# Antibody variants against a VOC family protein

The target is a VOC family protein from Paenibacillaceae: MSMQWVPYLVMDGNAAEAADFYADALGGEVVDKMTFGDMPDGPNGPAPEEVKSRITHVRVVAGSQQLMLSDTYPGMPYQIGNNVTVSIGIEDAARAREIFDALCEGDSKIVLPLQETFFSPAYGQVVDKFGVFFQVNVPPAKA

The starting antibody Fv, numbered sequentially along each chain: VH: QVQLVQSGAEVKKPGASVKVSCKASGYTFTRYRIHWVRQAPGQGLEWMGYIIPRFDITKYNEKFKGKATMTSDTSASTAYMELSSLRSDDTAVYYCARKELSKRPLAYWGQGTTVTVSS VL: DIVMTQSPSTLSASVGDRVTITCKASQSVTDELAWYQQKPGKAPKLLISDASTLQSGVPSRFSGSGSGTEFTLTISSLQPDDFATYFCQQTHQGPYTFGQGTKLEIK

All structures and outcomes here are computed rather than measured, so real binding may differ.

## VH leucine in place of Ile52, histidine in place of Arg54 and lysine in place of Arg104

Can related side chains stand in for the originals?

Prediction: Binding is expected to weaken greatly, and the starting design remains the baseline. VH Arg54 forms a salt bridge with target Glu98 and hydrogen bonds with target Ala25 and Arg95. VH Arg104 pairs with target Asp20, while VH Ile52 rests against target Gly27. The variant cannot be placed reliably. Histidine, shorter and mostly neutral, probably cannot replace arginine, although any of the edits could contribute.

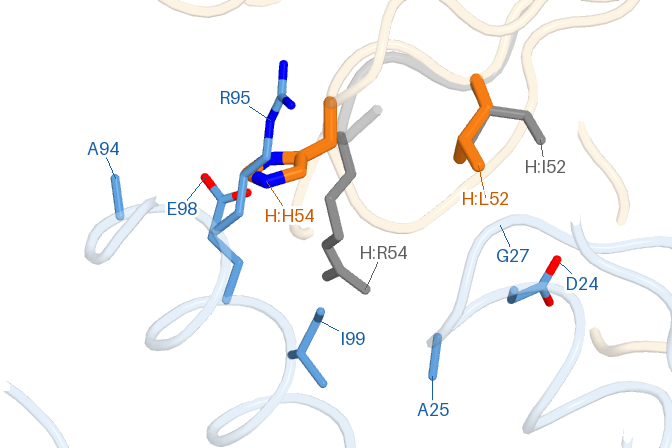
VH His54 and Leu52 overlaid on the baseline pose near target Gly27 and Glu98, with old side chains gray, new ones orange and target residues blue. Here and below, any dashes link polar atoms that lie close in one sampled model; the description keeps to bonds found in a majority of the models.

## VH methionine in place of Tyr32 and tyrosine in place of Lys99

What follows from removing one aromatic ring and adding another?

Prediction: The calculation disfavors this variant. In the baseline, VH Lys99 forms a salt bridge with target Asp24, which VH Tyr32 only grazes. The new binding geometry is uncertain, but losing the positive charge beside that aspartate is a plausible cost.

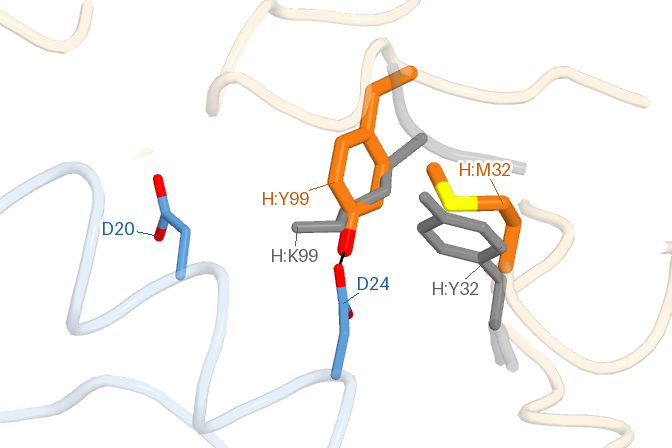
VH Tyr99 and Met32 with target Asp20 and Asp24.

## VL tyrosine in place of Thr30

How does a larger hydroxyl-bearing side chain fare?

Prediction: Computed affinity increases, and this variant becomes the baseline. Threonine scarcely reaches target Lys33 and Asp38. Tyrosine packs against target Thr35 and Asp38 and hydrogen bonds to Asp38 and the Lys33 backbone. Its reach apparently outweighs the salt bridges lost elsewhere, from VH Lys59 to target Glu29 and from VL Asp31 to target Lys33.

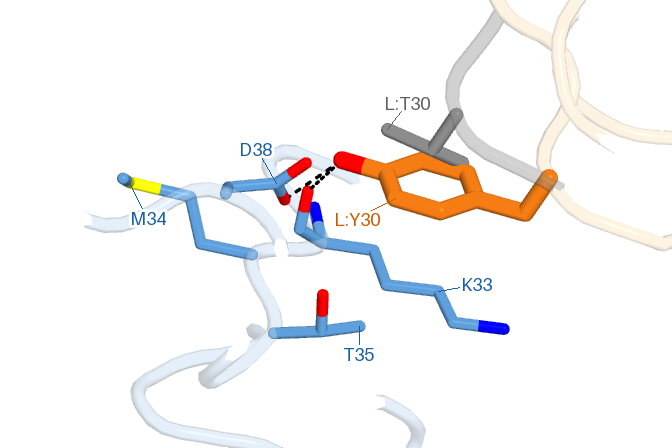
VL Tyr30 with target Lys33, Thr35 and Asp38.

## VH glycine in place of Arg31 and lysine in place of Leu101; VL asparagine in place of Tyr30

What if a positive charge changes loops while the tyrosine shrinks?

Prediction: The variant is far inferior by the score. It gives up VH Arg31's salt bridge to target Glu105, VH Leu101's packing against target Asp24, and the ring of VL Tyr30. Lysine might in principle pair with that aspartate, but no dependable complex emerges to support the idea.

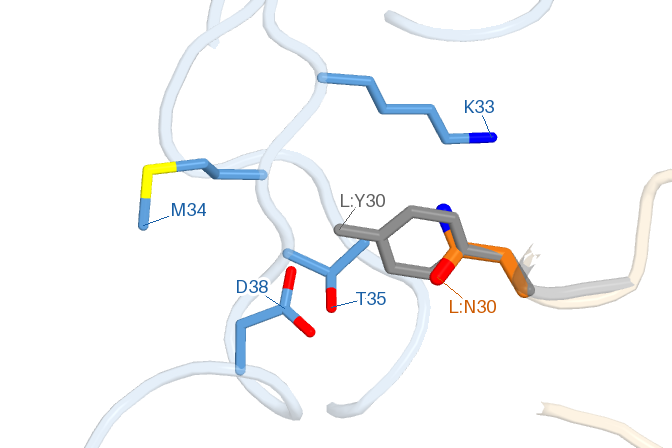
VL Asn30 overlaid on the baseline pose near target Lys33, Thr35 and Asp38.

## VH leucine in place of Glu100 and proline in place of Leu101; VL aspartate in place of Glu32

What do nonpolar CDR-H3 edits do alongside a shorter acid?

Prediction: Modelled affinity decreases sharply. In the baseline, VH Glu100 brushes target Asp24, VH Leu101 packs against it, and VL Glu32 pairs with target Lys33. Proline restricts the backbone and could distort CDR-H3, but the variant's placement is unresolved and the edits cannot be judged separately.

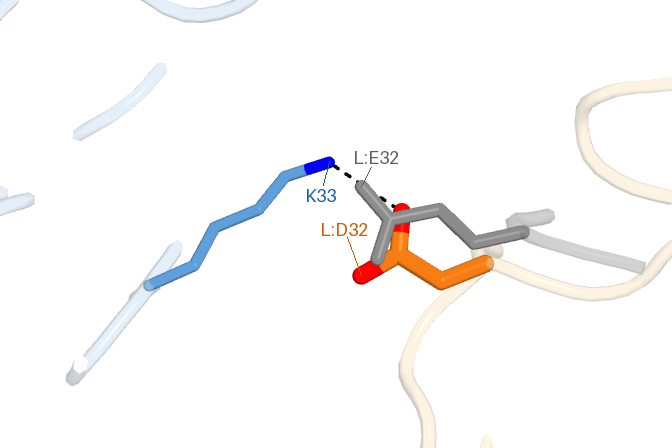
VL Asp32 with target Lys33.

## VH histidine in place of Arg33, leucine in place of Phe55 and arginine in place of Glu100

How do two smaller residues combine with a charge reversal?

Prediction: The combination is strongly disfavored by the calculation. VH Arg33 normally pairs with target Asp24 and hydrogen bonds to the target backbone at Ala23 and Gly28. VH Phe55 covers target Ala25, Leu26, Gly27 and Ile99. No convincing arrangement is found, perhaps because histidine lacks arginine's reach and leucine lacks the ring's broad face.

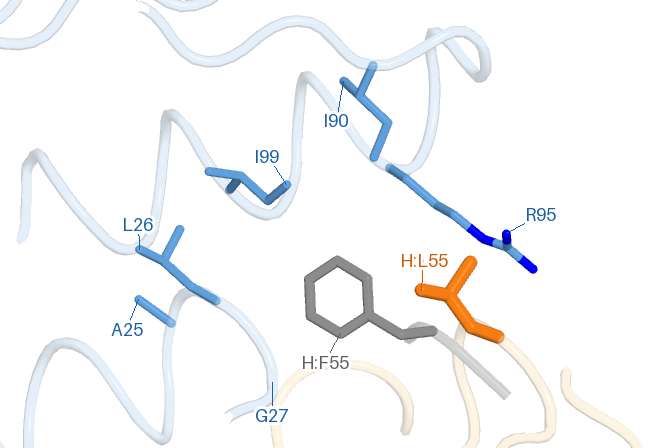
VH Leu55 overlaid on the baseline pose near target Ala25, Leu26, Gly27 and Ile99.

## VL aspartate in place of Glu32 and alanine in place of Gly94

Does one carbon fewer here and one more there matter?

Prediction: The pair is predicted to strengthen binding, and both edits join the baseline. VL Asp32 keeps the salt bridge to target Lys33 while giving up glutamate's packing. VL Ala94, like glycine, only skims target Glu29. The contacts do not explain the gain, though reduced flexibility might. The aspartate's earlier poor showing therefore probably reflects its companion edits.

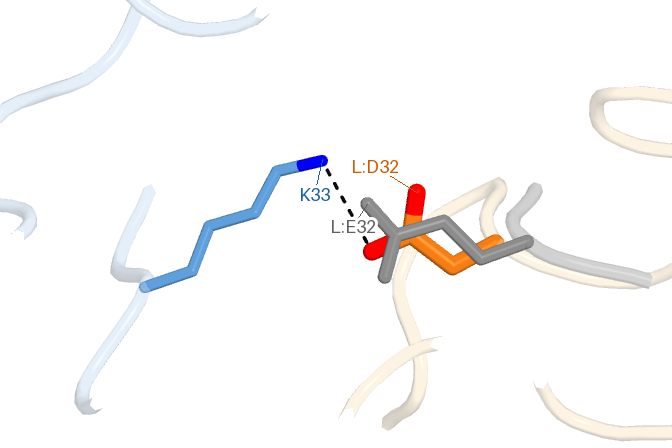
VL aspartate in place of Glu32, beside target Lys33.

## VH asparagine in place of Glu100; VL histidine in place of Ala94 and arginine in place of Tyr96

What does a shift toward positive charge do?

Prediction: Expected affinity decreases steeply. VL Tyr96 hydrogen bonds to target Glu29 in the baseline, whereas the other two positions make only glancing contact. Arginine might seem a natural partner for glutamate, yet the variant has no trustworthy pose. Crowding or unsuitable geometry may override the attraction.

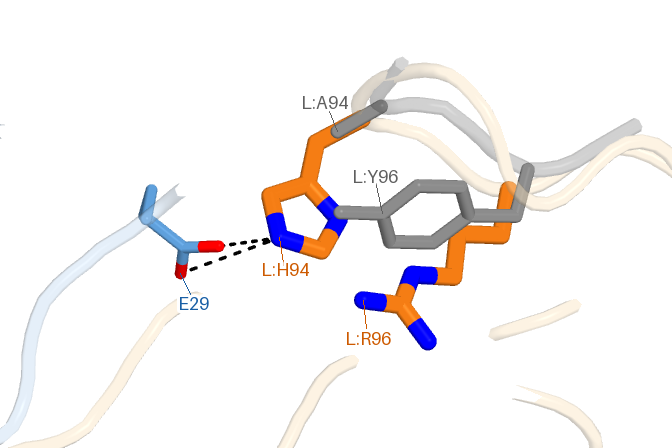
VL His94 and Arg96 with target Glu29.

## VH glycine in place of Arg54

What happens when this side chain is removed?

Prediction: The edit is predicted to weaken binding greatly. Glycine cannot reproduce arginine's packing and salt bridge with target Glu98, or its hydrogen bond to the target Ala25 backbone, and the complex becomes uncertain. This lone edit isolates the position's importance, although added loop flexibility may contribute alongside the lost contacts.

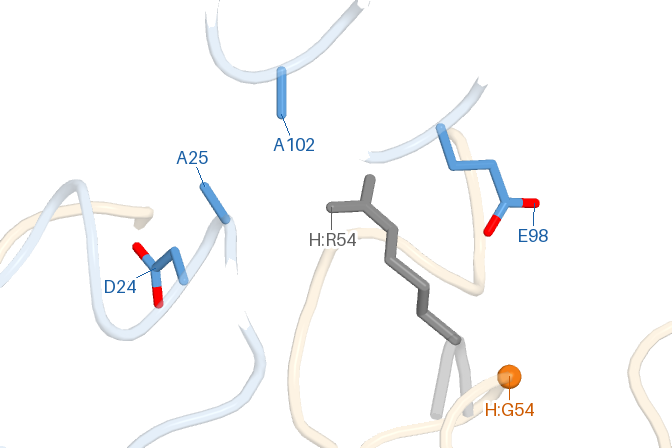
VH Gly54 overlaid on the baseline pose near target Ala25 and Glu98.

## VH methionine in place of Ile34 and glycine in place of Glu100; VL serine in place of Tyr30

How does a hydrophobic swap fare with two trimmed side chains?

Prediction: By the score, this variant is far inferior. VL Ser30 keeps a hydrogen bond to target Asp38 but loses tyrosine's backbone hydrogen bond and its packing along target Lys33, Met34, Thr35 and Asp38. Neither new VH residue makes a lasting target contact.

Nearby, VH Leu101 and Ser102 release target Asp24, suggesting that glycine loosens CDR-H3. VH Arg54 also loses its hydrogen bond to target Arg95, and VH Arg104 approaches the like-charged target Lys33. A restored salt bridge from VL Asp31 to that lysine apparently cannot compensate.

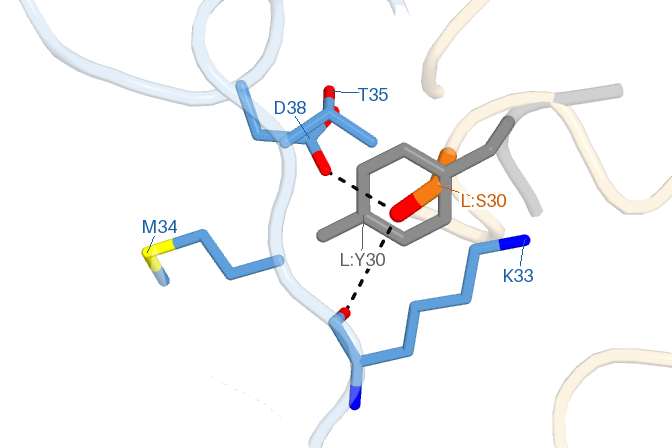
VL Ser30 with target Lys33, Met34, Thr35 and Asp38.

## VH glutamine in place of Ile57 and lysine in place of Glu100; VL histidine in place of Ser28

What comes of polar edits in separate loops?

Prediction: The calculation heavily disfavors them. VH Ile57, VH Glu100 and VL Ser28 only graze target Gly27, Asp24 and Asp38, respectively, and the variant cannot be positioned with confidence. Such light contacts do not explain the result, and an indirect effect of reversing the charge is only a possibility.

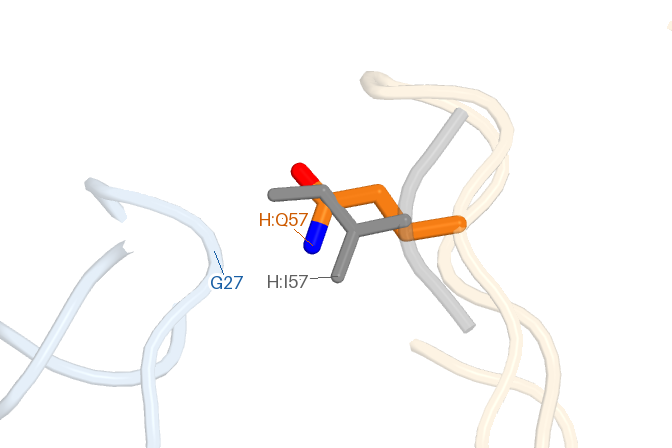
VH Gln57 with target Gly27.

## VH methionine in place of Arg33 and arginine in place of Ser102

Can an arginine move from CDR-H1 to CDR-H3?

Prediction: Computed affinity decreases greatly. Methionine cannot supply VH Arg33's salt bridge or its hydrogen bonds to the target backbone. VH Ser102 meets target Asp24 through its own backbone, so a bulky side chain there may add only crowding. With no reliable structure, both explanations remain inferences.

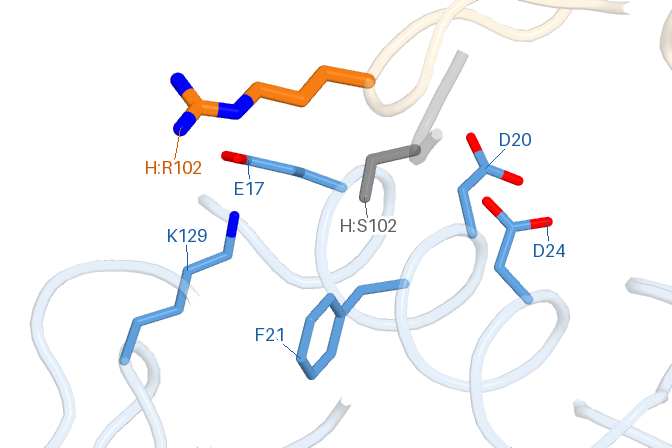
VH Arg102 overlaid on the baseline pose near target Glu17, Asp20 and Asp24.

## VH histidine in place of Lys99

Can a ring do the work of lysine's amine?

Prediction: Binding is expected to weaken. The salt bridge to target Asp24 dwindles to a faint contact. VH Arg104 also loses packing against target Asp20 and Val30, while VH Tyr50 replaces VH Lys59 in packing against target Glu29. Together with the earlier tyrosine variant, this suggests the position needs a long, positively charged side chain.

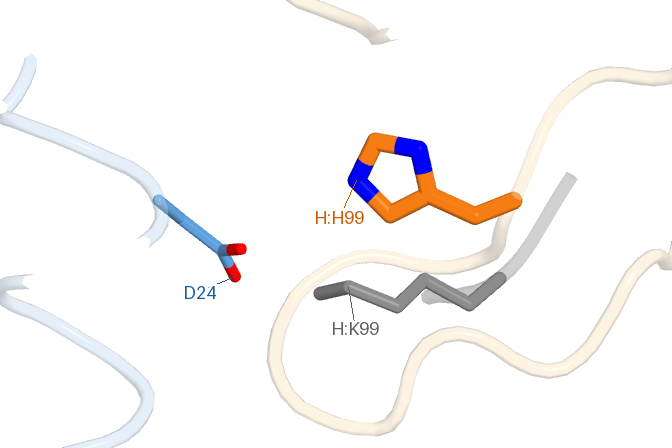
VH His99 with target Asp24.

## VH methionine in place of Arg33; VL tryptophan in place of Tyr30 and serine in place of Asp31

What if a larger ring accompanies the removal of two charges?

Prediction: The variant is strongly disfavored by the calculation, and its orientation is unresolved. VL Asp31 has little contact with target Lys33 to lose, but tryptophan lacks tyrosine's hydroxyl, and methionine again removes VH Arg33's polar contacts. That recurring loss is a reasonable suspect, so tryptophan's own effect remains unknown.

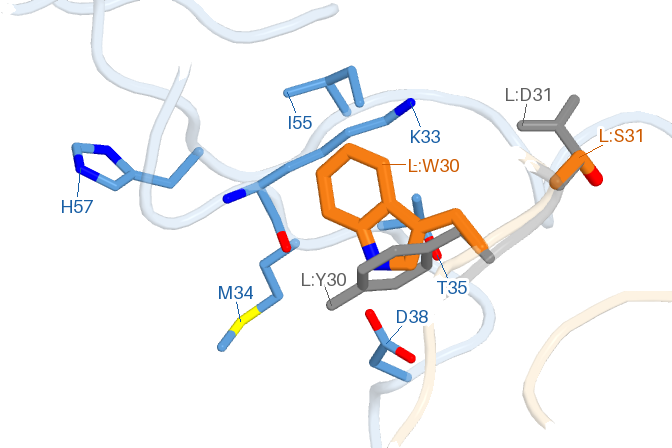
VL Trp30 and Ser31 overlaid on the baseline pose near target Lys33, Thr35 and Asp38.

## VH valine in place of Ile52 and isoleucine in place of Ala107; VL threonine in place of Tyr30

How does this set of branched side chains fare?

Prediction: The variant is superior by the score, and all three edits enter the baseline. VL position 30 returns to its starting threonine, which packs only against target Thr35. VH Val52 has less contact with target Gly27 than isoleucine does, and VH position 107 still has no persistent target contact.

Elsewhere, VH Phe55 gains packing against target Arg95, and VL Ser28 gains a hydrogen bond to target Asp38. However, VH Arg33 loses its salt bridge to target Asp24, VH Lys59 stops packing against target Glu29, and VH Arg104 nears the like-charged target Lys33. The interface may settle differently, but the contacts do not clearly explain the gain, and no single edit earns the credit.

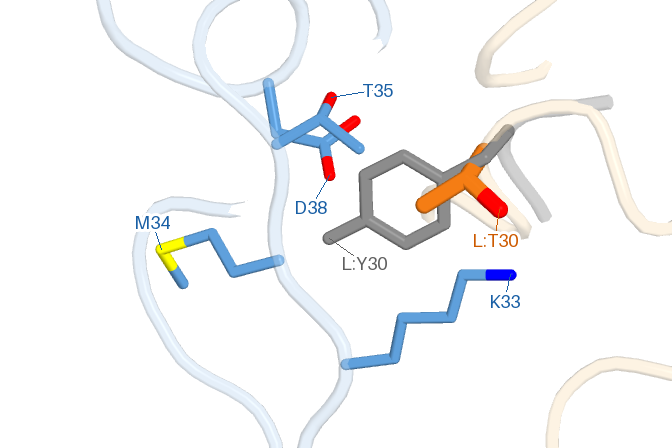
VL Thr30 with target Lys33, Met34, Thr35 and Asp38.

## VH lysine in place of Arg33

What changes when the charge stays the same?

Prediction: Modelled affinity decreases, so arginine stays. In this baseline it pairs with target Glu29 and hydrogen bonds to the target backbone at Ala23 and Gly28. Lysine keeps only the last of these, and a new hydrogen bond from VH Thr30 to target Glu98 does not make up the difference. Arginine's branched tip probably matters because it can engage several partners at once.

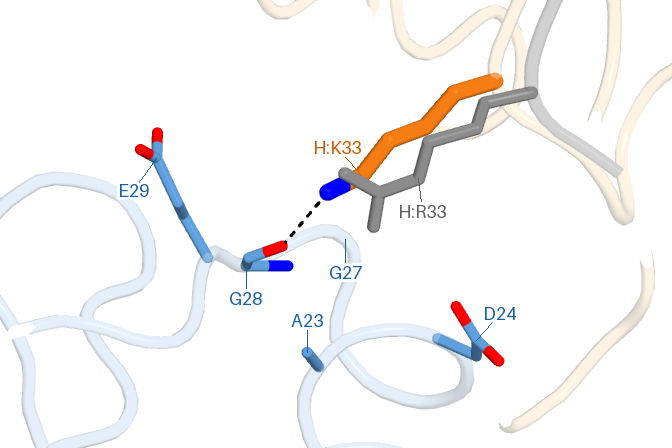
VH Lys33 with target Ala23, Gly28 and Glu29.

## What this target wants from a binder

The best design overall carries VH Val52 and Ile107 with VL Asp32 and Ala94: VH: QVQLVQSGAEVKKPGASVKVSCKASGYTFTRYRIHWVRQAPGQGLEWMGYIVPRFDITKYNEKFKGKATMTSDTSASTAYMELSSLRSDDTAVYYCARKELSKRPLIYWGQGTTVTVSS VL: DIVMTQSPSTLSASVGDRVTITCKASQSVTDDLAWYQQKPGKAPKLLISDASTLQSGVPSRFSGSGSGTEFTLTISSLQPDDFATYFCQQTHQAPYTFGQGTKLEIK

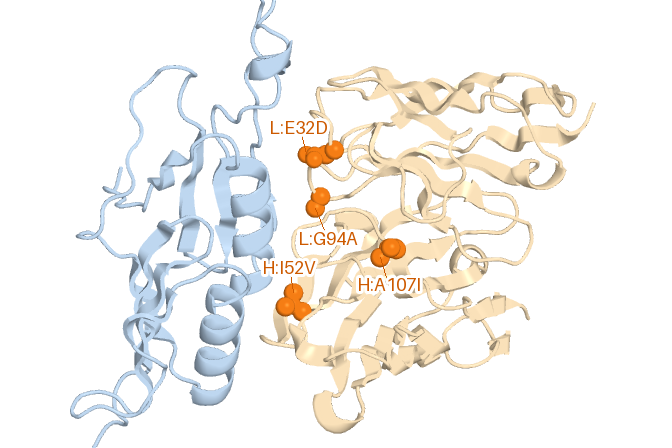
The final complex, with the target pale blue, the binder pale orange and side chains that differ from the start as orange spheres.

This design is predicted to bind far more strongly than the start, with moderate confidence in its modelled interface.

The predictions favor long, positive VH side chains facing the target's acids. Single edits support Arg54 against target Glu98, Lys99 against target Asp24, and Arg33 against target Glu29 and the nearby backbone. Evidence is less direct for VH Arg31 and Arg104, which meet target Glu105 and Asp20. The same holds for the aromatic VH Phe55 over target Leu26, Gly27 and Ile99, and for VH Leu101 and Ser102 beside target Asp24. VH Tyr50 and VL Tyr96 supply hydrogen bonds to target Glu29.

Around target Lys33, the favored design offers a short acid, VL Asp32, and a backbone hydrogen bond from VL His92. Either tyrosine or threonine can suit VL position 30, depending on the accompanying edits.

The predictions argue against shortening or neutralizing the key basic residues, or assuming that positive charge elsewhere can replace them. They also suggest caution at VH Glu100: every variant changing it is strongly disfavored, although none changes it alone.